# Mutating a minibinder against a Chloroflexus nucleotidyl transferase domain

The target was a polymerase nucleotidyl transferase domain-containing protein from Chloroflexus.

Target sequence: MVSDALRTAKTIMYEEAQRYSVGVQRILLFGSRARGEARLDSDWDFLLIVDRPLERALQRRLATAIGVRLVRERMPADVLVLSASQFDQHKSDVGHIAYYVHKEGVPL

Starting binder sequence: MEELARRFVEANQMGDPDYREVLREIRRLIEEGGEEEFRRFASIVRRYSRILERALEEFYREEFLA

All structures and outcomes described here were computed, and none was measured in the laboratory.

## 1. Tyrosine in place of Phe59

The starting binder, which served as the first reference, could not be placed reliably on the target, so its Phe59 had no assignable contacts. The mutation was predicted to be neutral and was not kept. Tyrosine lay against target Val94 and Gly95, but its added hydroxyl brought no evident advantage.

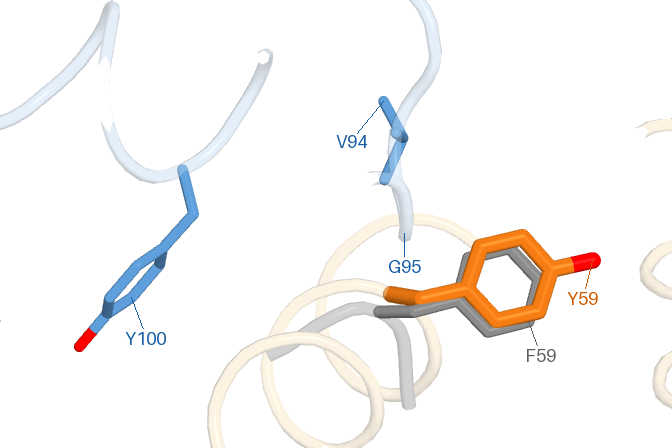
Tyrosine (new, orange) in place of binder Phe59 (old, gray), with target Val94, Gly95 and Tyr100 in blue. These views use one predicted model apiece and draw its polar contacts as dashes; the text counts only contacts that most of the models share.

## 2. Valine in place of Ala55

Ala55, in the binder's fourth helix, likewise had no dependable contacts. The calculation favored this variant, which became the reference. Valine packed against target Ile97 and Tyr100. Its branched side chain probably covered nonpolar surface that alanine's methyl group could not reach.

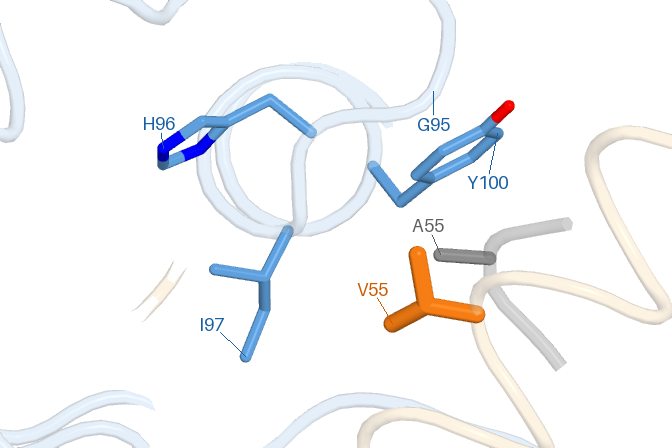
Valine in place of binder Ala55, with target Gly95, His96, Ile97 and Tyr100.

## 3. Glutamine in place of Glu58

Binder Glu58 rested on target Tyr100, near the similarly charged target Glu104. Predicted affinity was essentially unchanged, and the reference stood. Glutamine touched target Tyr99 and Tyr100 and removed the charge repulsion. Any benefit may have been offset elsewhere, since binder Glu10 lost its salt bridge to target Arg56 and binder Ile51 left target Val79.

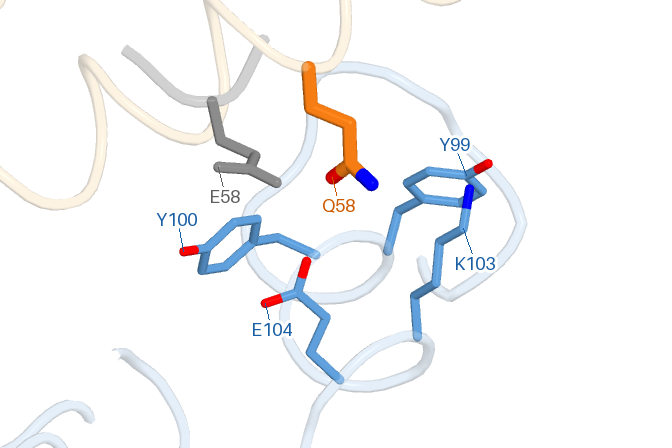
Glutamine in place of binder Glu58, with target Tyr99, Tyr100, Lys103 and Glu104.

## 4. Threonine in place of Asn12

In the binder's first helix, Asn12 lay against target His96 and hydrogen-bonded to the backbone of target Ile97. The modelled interface deteriorated, so asparagine stayed. Threonine touched both residues without making that bond, and binder Ala11 lost its backbone bond to His96. Asparagine's amide probably had the reach and geometry that this site required.

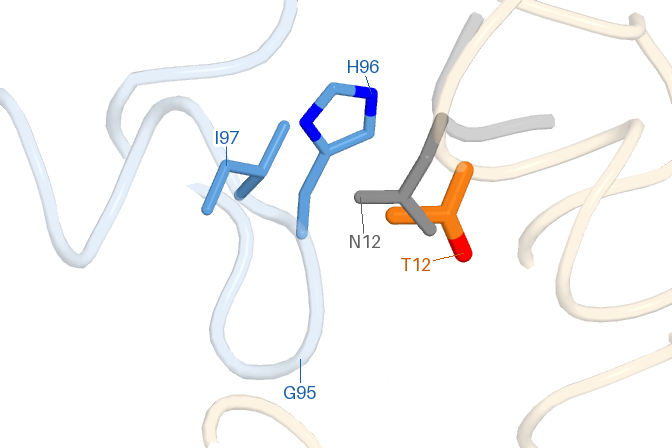
Threonine in place of binder Asn12, with target Gly95, His96 and Ile97.

## 5. Lysine in place of Arg50

Arg50, in the binder's fourth helix, packed against target Asp78 and formed a salt bridge with it. The calculation showed no real preference, and arginine was retained. Lysine still touched Asp78 but paired with target Asp43 instead, suggesting that either positive side chain could find a partner in this acidic patch.

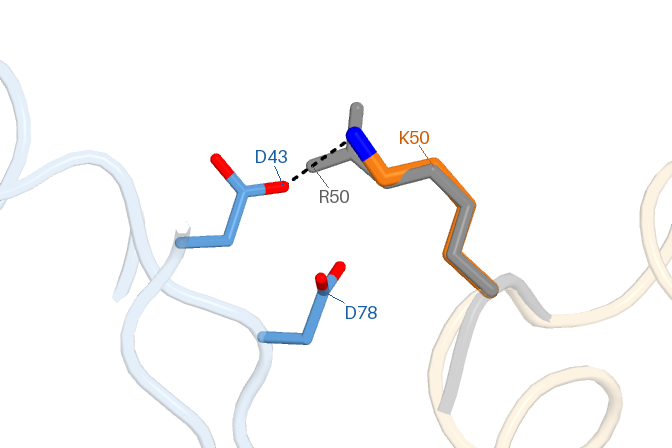
Lysine in place of binder Arg50, with target Asp43 and Asp78.

## 6. Glutamate in place of Gln13

Binder Gln13 hydrogen-bonded through its backbone to target Gln59. With the mutation, predicted affinity increased sharply, and this variant became the reference. Glutamate kept the backbone bond and added salt bridges to target Arg56 and Arg60, while binder Asn12 settled against target Ile97. Because glutamine and glutamate are almost the same shape, the gain most likely came from placing negative charge beside the arginines.

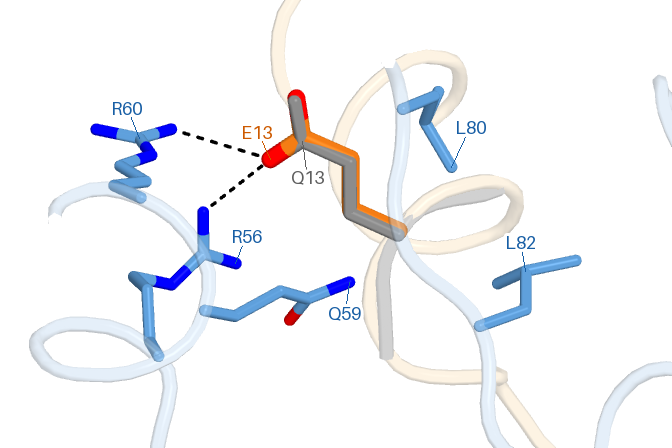
Glutamate in place of binder Gln13, with target Arg56, Gln59, Arg60, Leu80 and Leu82.

## 7. Glutamine in place of Glu58, with Glu13 present

In the new reference, binder Glu58 formed a salt bridge with target Arg35 while still lying on target Tyr100 near Glu104. The mutation was strongly disfavored by the calculation and was dropped.

Glutamine again touched target Tyr99 and Tyr100, without the salt bridge. Contacts also shifted farther away: binder Ala11, Asn12 and Arg50 lost interactions with target His96, Ile97 and Asp78, respectively. No single change clearly explained the penalty, but a mutation that had been neutral in one background proved costly in another.

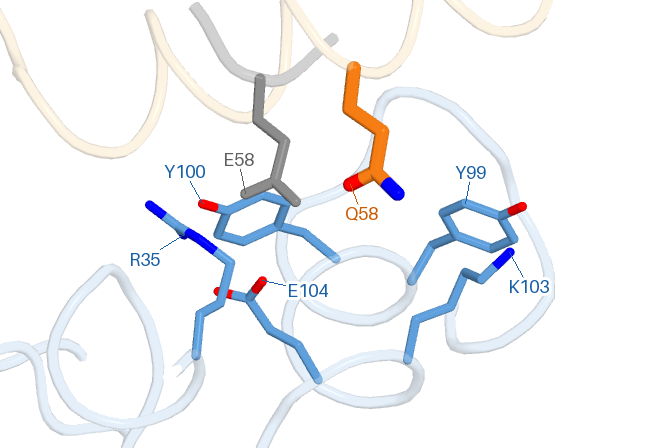
Glutamine in place of binder Glu58, with target Arg35, Tyr99, Tyr100, Lys103 and Glu104.

## 8. Tryptophan in place of Val55

Binder Val55 sat against target Ile97 and Tyr100. By the model, this variant was far less likely to bind, and valine was kept. No reliable binding arrangement emerged. The space that accommodated valine was probably too small for an indole ring.

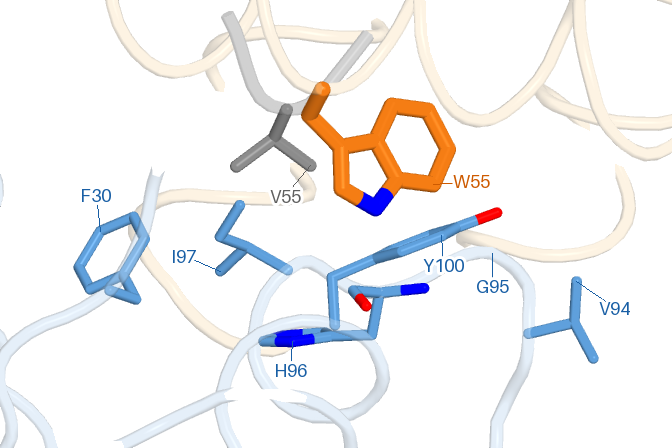
Tryptophan in place of binder Val55, with target Phe30, Val94, Gly95, His96, Ile97 and Tyr100.

## 9. Isoleucine in place of Tyr19

From the binder's second helix, Tyr19 packed against target Asp93 and His96 and hydrogen-bonded to the target backbone at Val94, Gly95 and His96. The mutation was predicted to be beneficial and was carried forward.

Isoleucine kept the packing but gave up those hydrogen bonds. Meanwhile, the backbones of binder Asn12 and Glu13 gained bonds to target His96 and Gln86, respectively, and binder Leu23 reached target Gly95. Some contacts were lost, including binder Met14's bond to Gln86, but the smaller side chain may have let the binder sit more comfortably against the loop.

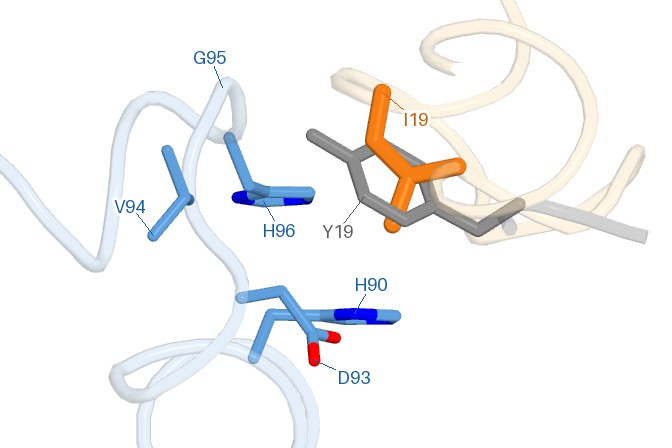
Isoleucine in place of binder Tyr19, with target His90, Asp93, Val94, Gly95 and His96.

## 10. Alanine in place of Glu58

Binder Glu58 still paired with target Arg35 and touched target Tyr100, close to Glu104. This variant was predicted to be neutral, leaving the reference unchanged. Alanine retained the Tyr100 contact, and binder Glu13 regained a salt bridge to target Arg60. Losing attraction and repulsion together may have roughly canceled out. The Arg35 bridge thus looked dispensable, and its loss alone was unlikely to explain variant 7.

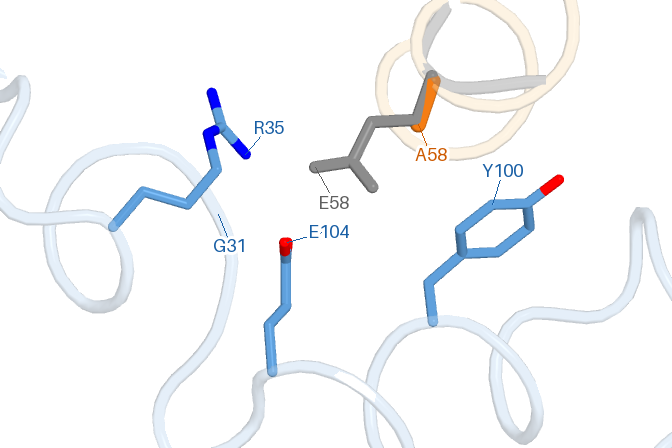
Alanine in place of binder Glu58, with target Gly31, Arg35, Tyr100 and Glu104.

## 11. Isoleucine in place of Glu62

Glu62, late in the binder's fourth helix, formed a salt bridge with target Lys103. Predicted affinity decreased, and the mutation was discarded. Isoleucine packed against target Val94 and Tyr99, while binder Ile19, Arg50 and Ile51 lost contacts with target Asp93, Asp78 and Asp45, respectively. The new nonpolar contacts apparently did not make up for the missing charge pair and the shifted fit.

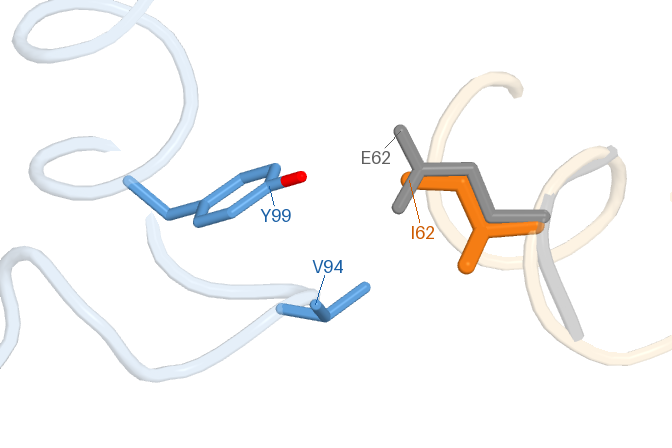
Isoleucine in place of binder Glu62, with target Val94 and Tyr99 and the old binder overlaid on the new pose.

## 12. Tyrosine in place of Arg54

Binder Arg54 lay against target Asp43 and formed salt bridges with it and with target Asp45 and Asp78. The calculation disfavored this variant, so arginine remained. Tyrosine packed against target Phe30 and Gly31 and hydrogen-bonded to target Arg35 and Glu104, while binder Glu58 lost its bridge to Arg35. These new interactions were probably a poor exchange for a positive charge within a cluster of aspartates.

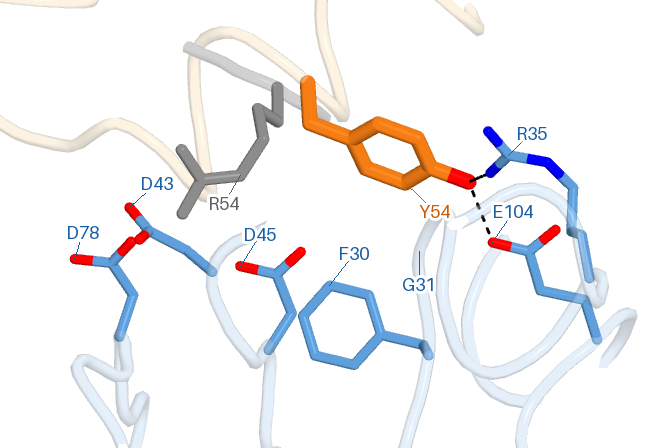
Tyrosine in place of binder Arg54, with target Phe30, Gly31, Arg35, Asp43, Asp45, Asp78 and Glu104.

## 13. Tyrosine in place of Asn12

Binder Asn12 now bonded to target His96 through its backbone, packed against that residue, and bonded to the target Ile97 backbone through its side chain. The mutation was predicted to be severely deleterious and was not adopted. The model could no longer position the binder with confidence. Together with the threonine result, this suggested a tight site that needed a small, well-placed amide.

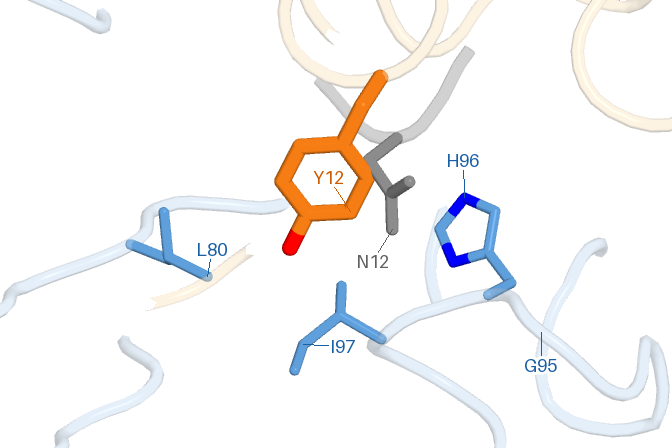
Tyrosine in place of binder Asn12, with target Leu80, Gly95, His96 and Ile97.

## 14. Tyrosine in place of Phe8

Phe8, in the binder's first helix, only grazed target Gly95. The modelled interface was about as good after the mutation as before, and the reference stood. Tyrosine hydrogen-bonded to the Gly95 backbone, but binder Asn12 lost its backbone bond to target His96, so the gain and loss may have balanced.

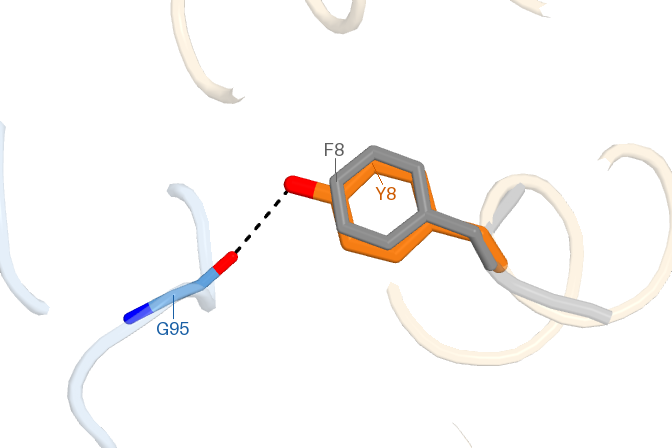
Tyrosine in place of binder Phe8, with target Gly95.

## 15. Lysine in place of Ala11

Binder Ala11 made only marginal contact with target His96. Predicted affinity decreased steeply, and alanine was retained. Lysine hardly touched His96 either, so its direct contacts did not explain the result. Binder Glu10 lost its bridge to target Arg56, and binder Glu13 lost its bond to target Gln86. The extra positive charge or bulk may have disturbed the first helix's approach to this basic region.

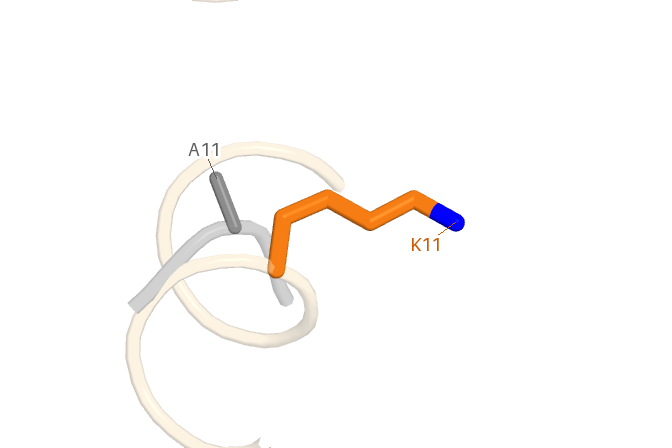
Lysine in place of binder Ala11, with no target residue near enough to be drawn.

## 16. Lysine in place of Leu23

Leu23, in the binder's second helix, rested on target Gly95. The modelled interface deteriorated markedly, and the variant was set aside. Lysine hydrogen-bonded to the target Val94 backbone, but binder Leu52 left target Leu80 and binder Arg54 lost its bridge to target Asp43. A charged group in this nonpolar position probably unsettled the fit of the fourth helix as well.

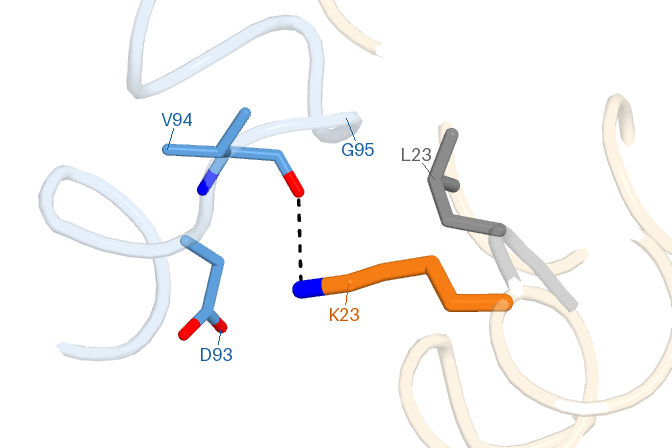
Lysine in place of binder Leu23, with target Asp93, Val94 and Gly95.

## 17. Asparagine in place of Leu52

Binder Leu52 packed against Leu80, on a strand of the target. The model made this variant less likely to bind, so leucine stayed. Asparagine held no consistent contact with the target, presumably because its shorter, polar side chain could not reproduce the hydrophobic packing between leucines.

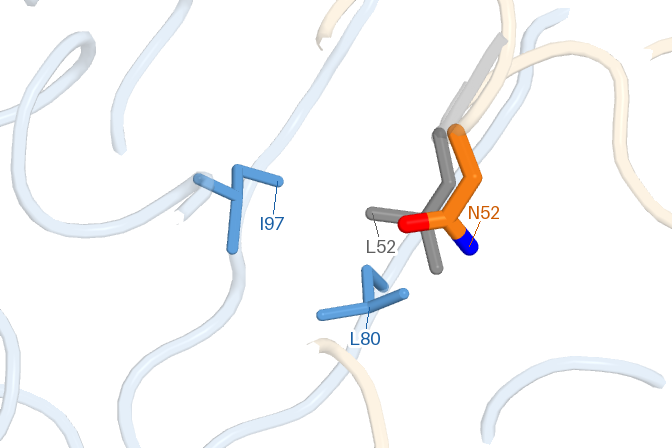
Asparagine in place of binder Leu52, with target Leu80 and Ile97.

## 18. Leucine in place of Glu62

Binder Glu62 was still paired with target Lys103. The calculation strongly disfavored the mutation, which was not kept. Like isoleucine, leucine touched target Val94 and Tyr99 and lacked the salt bridge. Binder Glu13 also lost its interactions with target Arg56 and Gln86, and binder Asn12 its backbone bond to target His96. Both results suggested that the charge pair helped hold the binder in register.

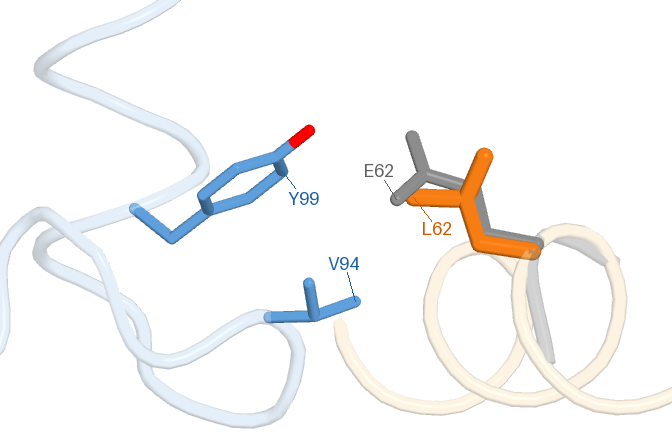
Leucine in place of binder Glu62, with target Val94 and Tyr99 and the old binder overlaid on the new pose.

## The resulting design

The best design was variant 9, which combined Val55, Glu13 and Ile19. It had a confidently modelled interface and was predicted to be far more likely to bind than the starting sequence.

Final binder sequence: MEELARRFVEANEMGDPDIREVLREIRRLIEEGGEEEFRRFASIVRRYSRILERVLEEFYREEFLA

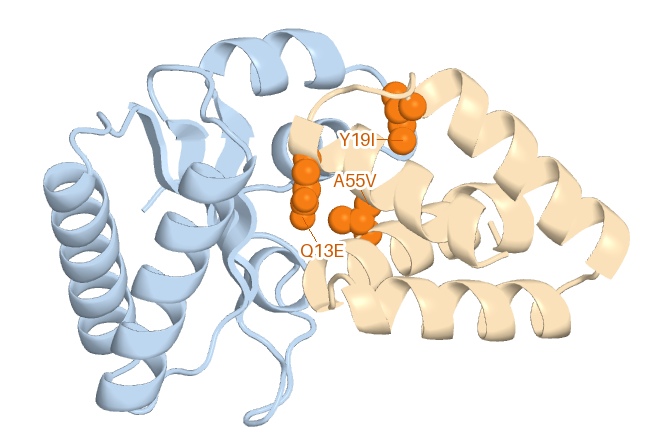
The final complex, with the target in pale blue, the binder in pale orange and the side chains that differ from the start as orange spheres.

## What the predictions favored

The predictions favored a close-fitting nonpolar center. Binder position 55 suited a modest hydrophobic residue against target Ile97 and Tyr100, and position 52 suited leucine against target Leu80. Binder Ile51 packed widely across target Phe30, Asp45, Asp78, Val79, Leu80 and Ile97, although it was never mutated. Along the target stretch from Asp93 to Ile97, the model preferred the binder's amide at 12 and aliphatic side chains at 19 and 23.

Around that center, it favored complementary charges: binder Glu13 toward target Arg56, binder Arg54 among target Asp43, Asp45 and Asp78, and binder Glu62 toward target Lys103. Binder position 50 accepted arginine or lysine, and positions 8 and 59 showed no preference between phenylalanine and tyrosine. Position 58 tolerated alanine, whereas glutamine's effect depended on the background.

The binder changes to avoid, by these calculations, were large aromatics at 12 or 55, threonine at 12, lysine at 11 or 23, asparagine at 52, and trading the salt bridges at 54 or 62 for uncharged contacts.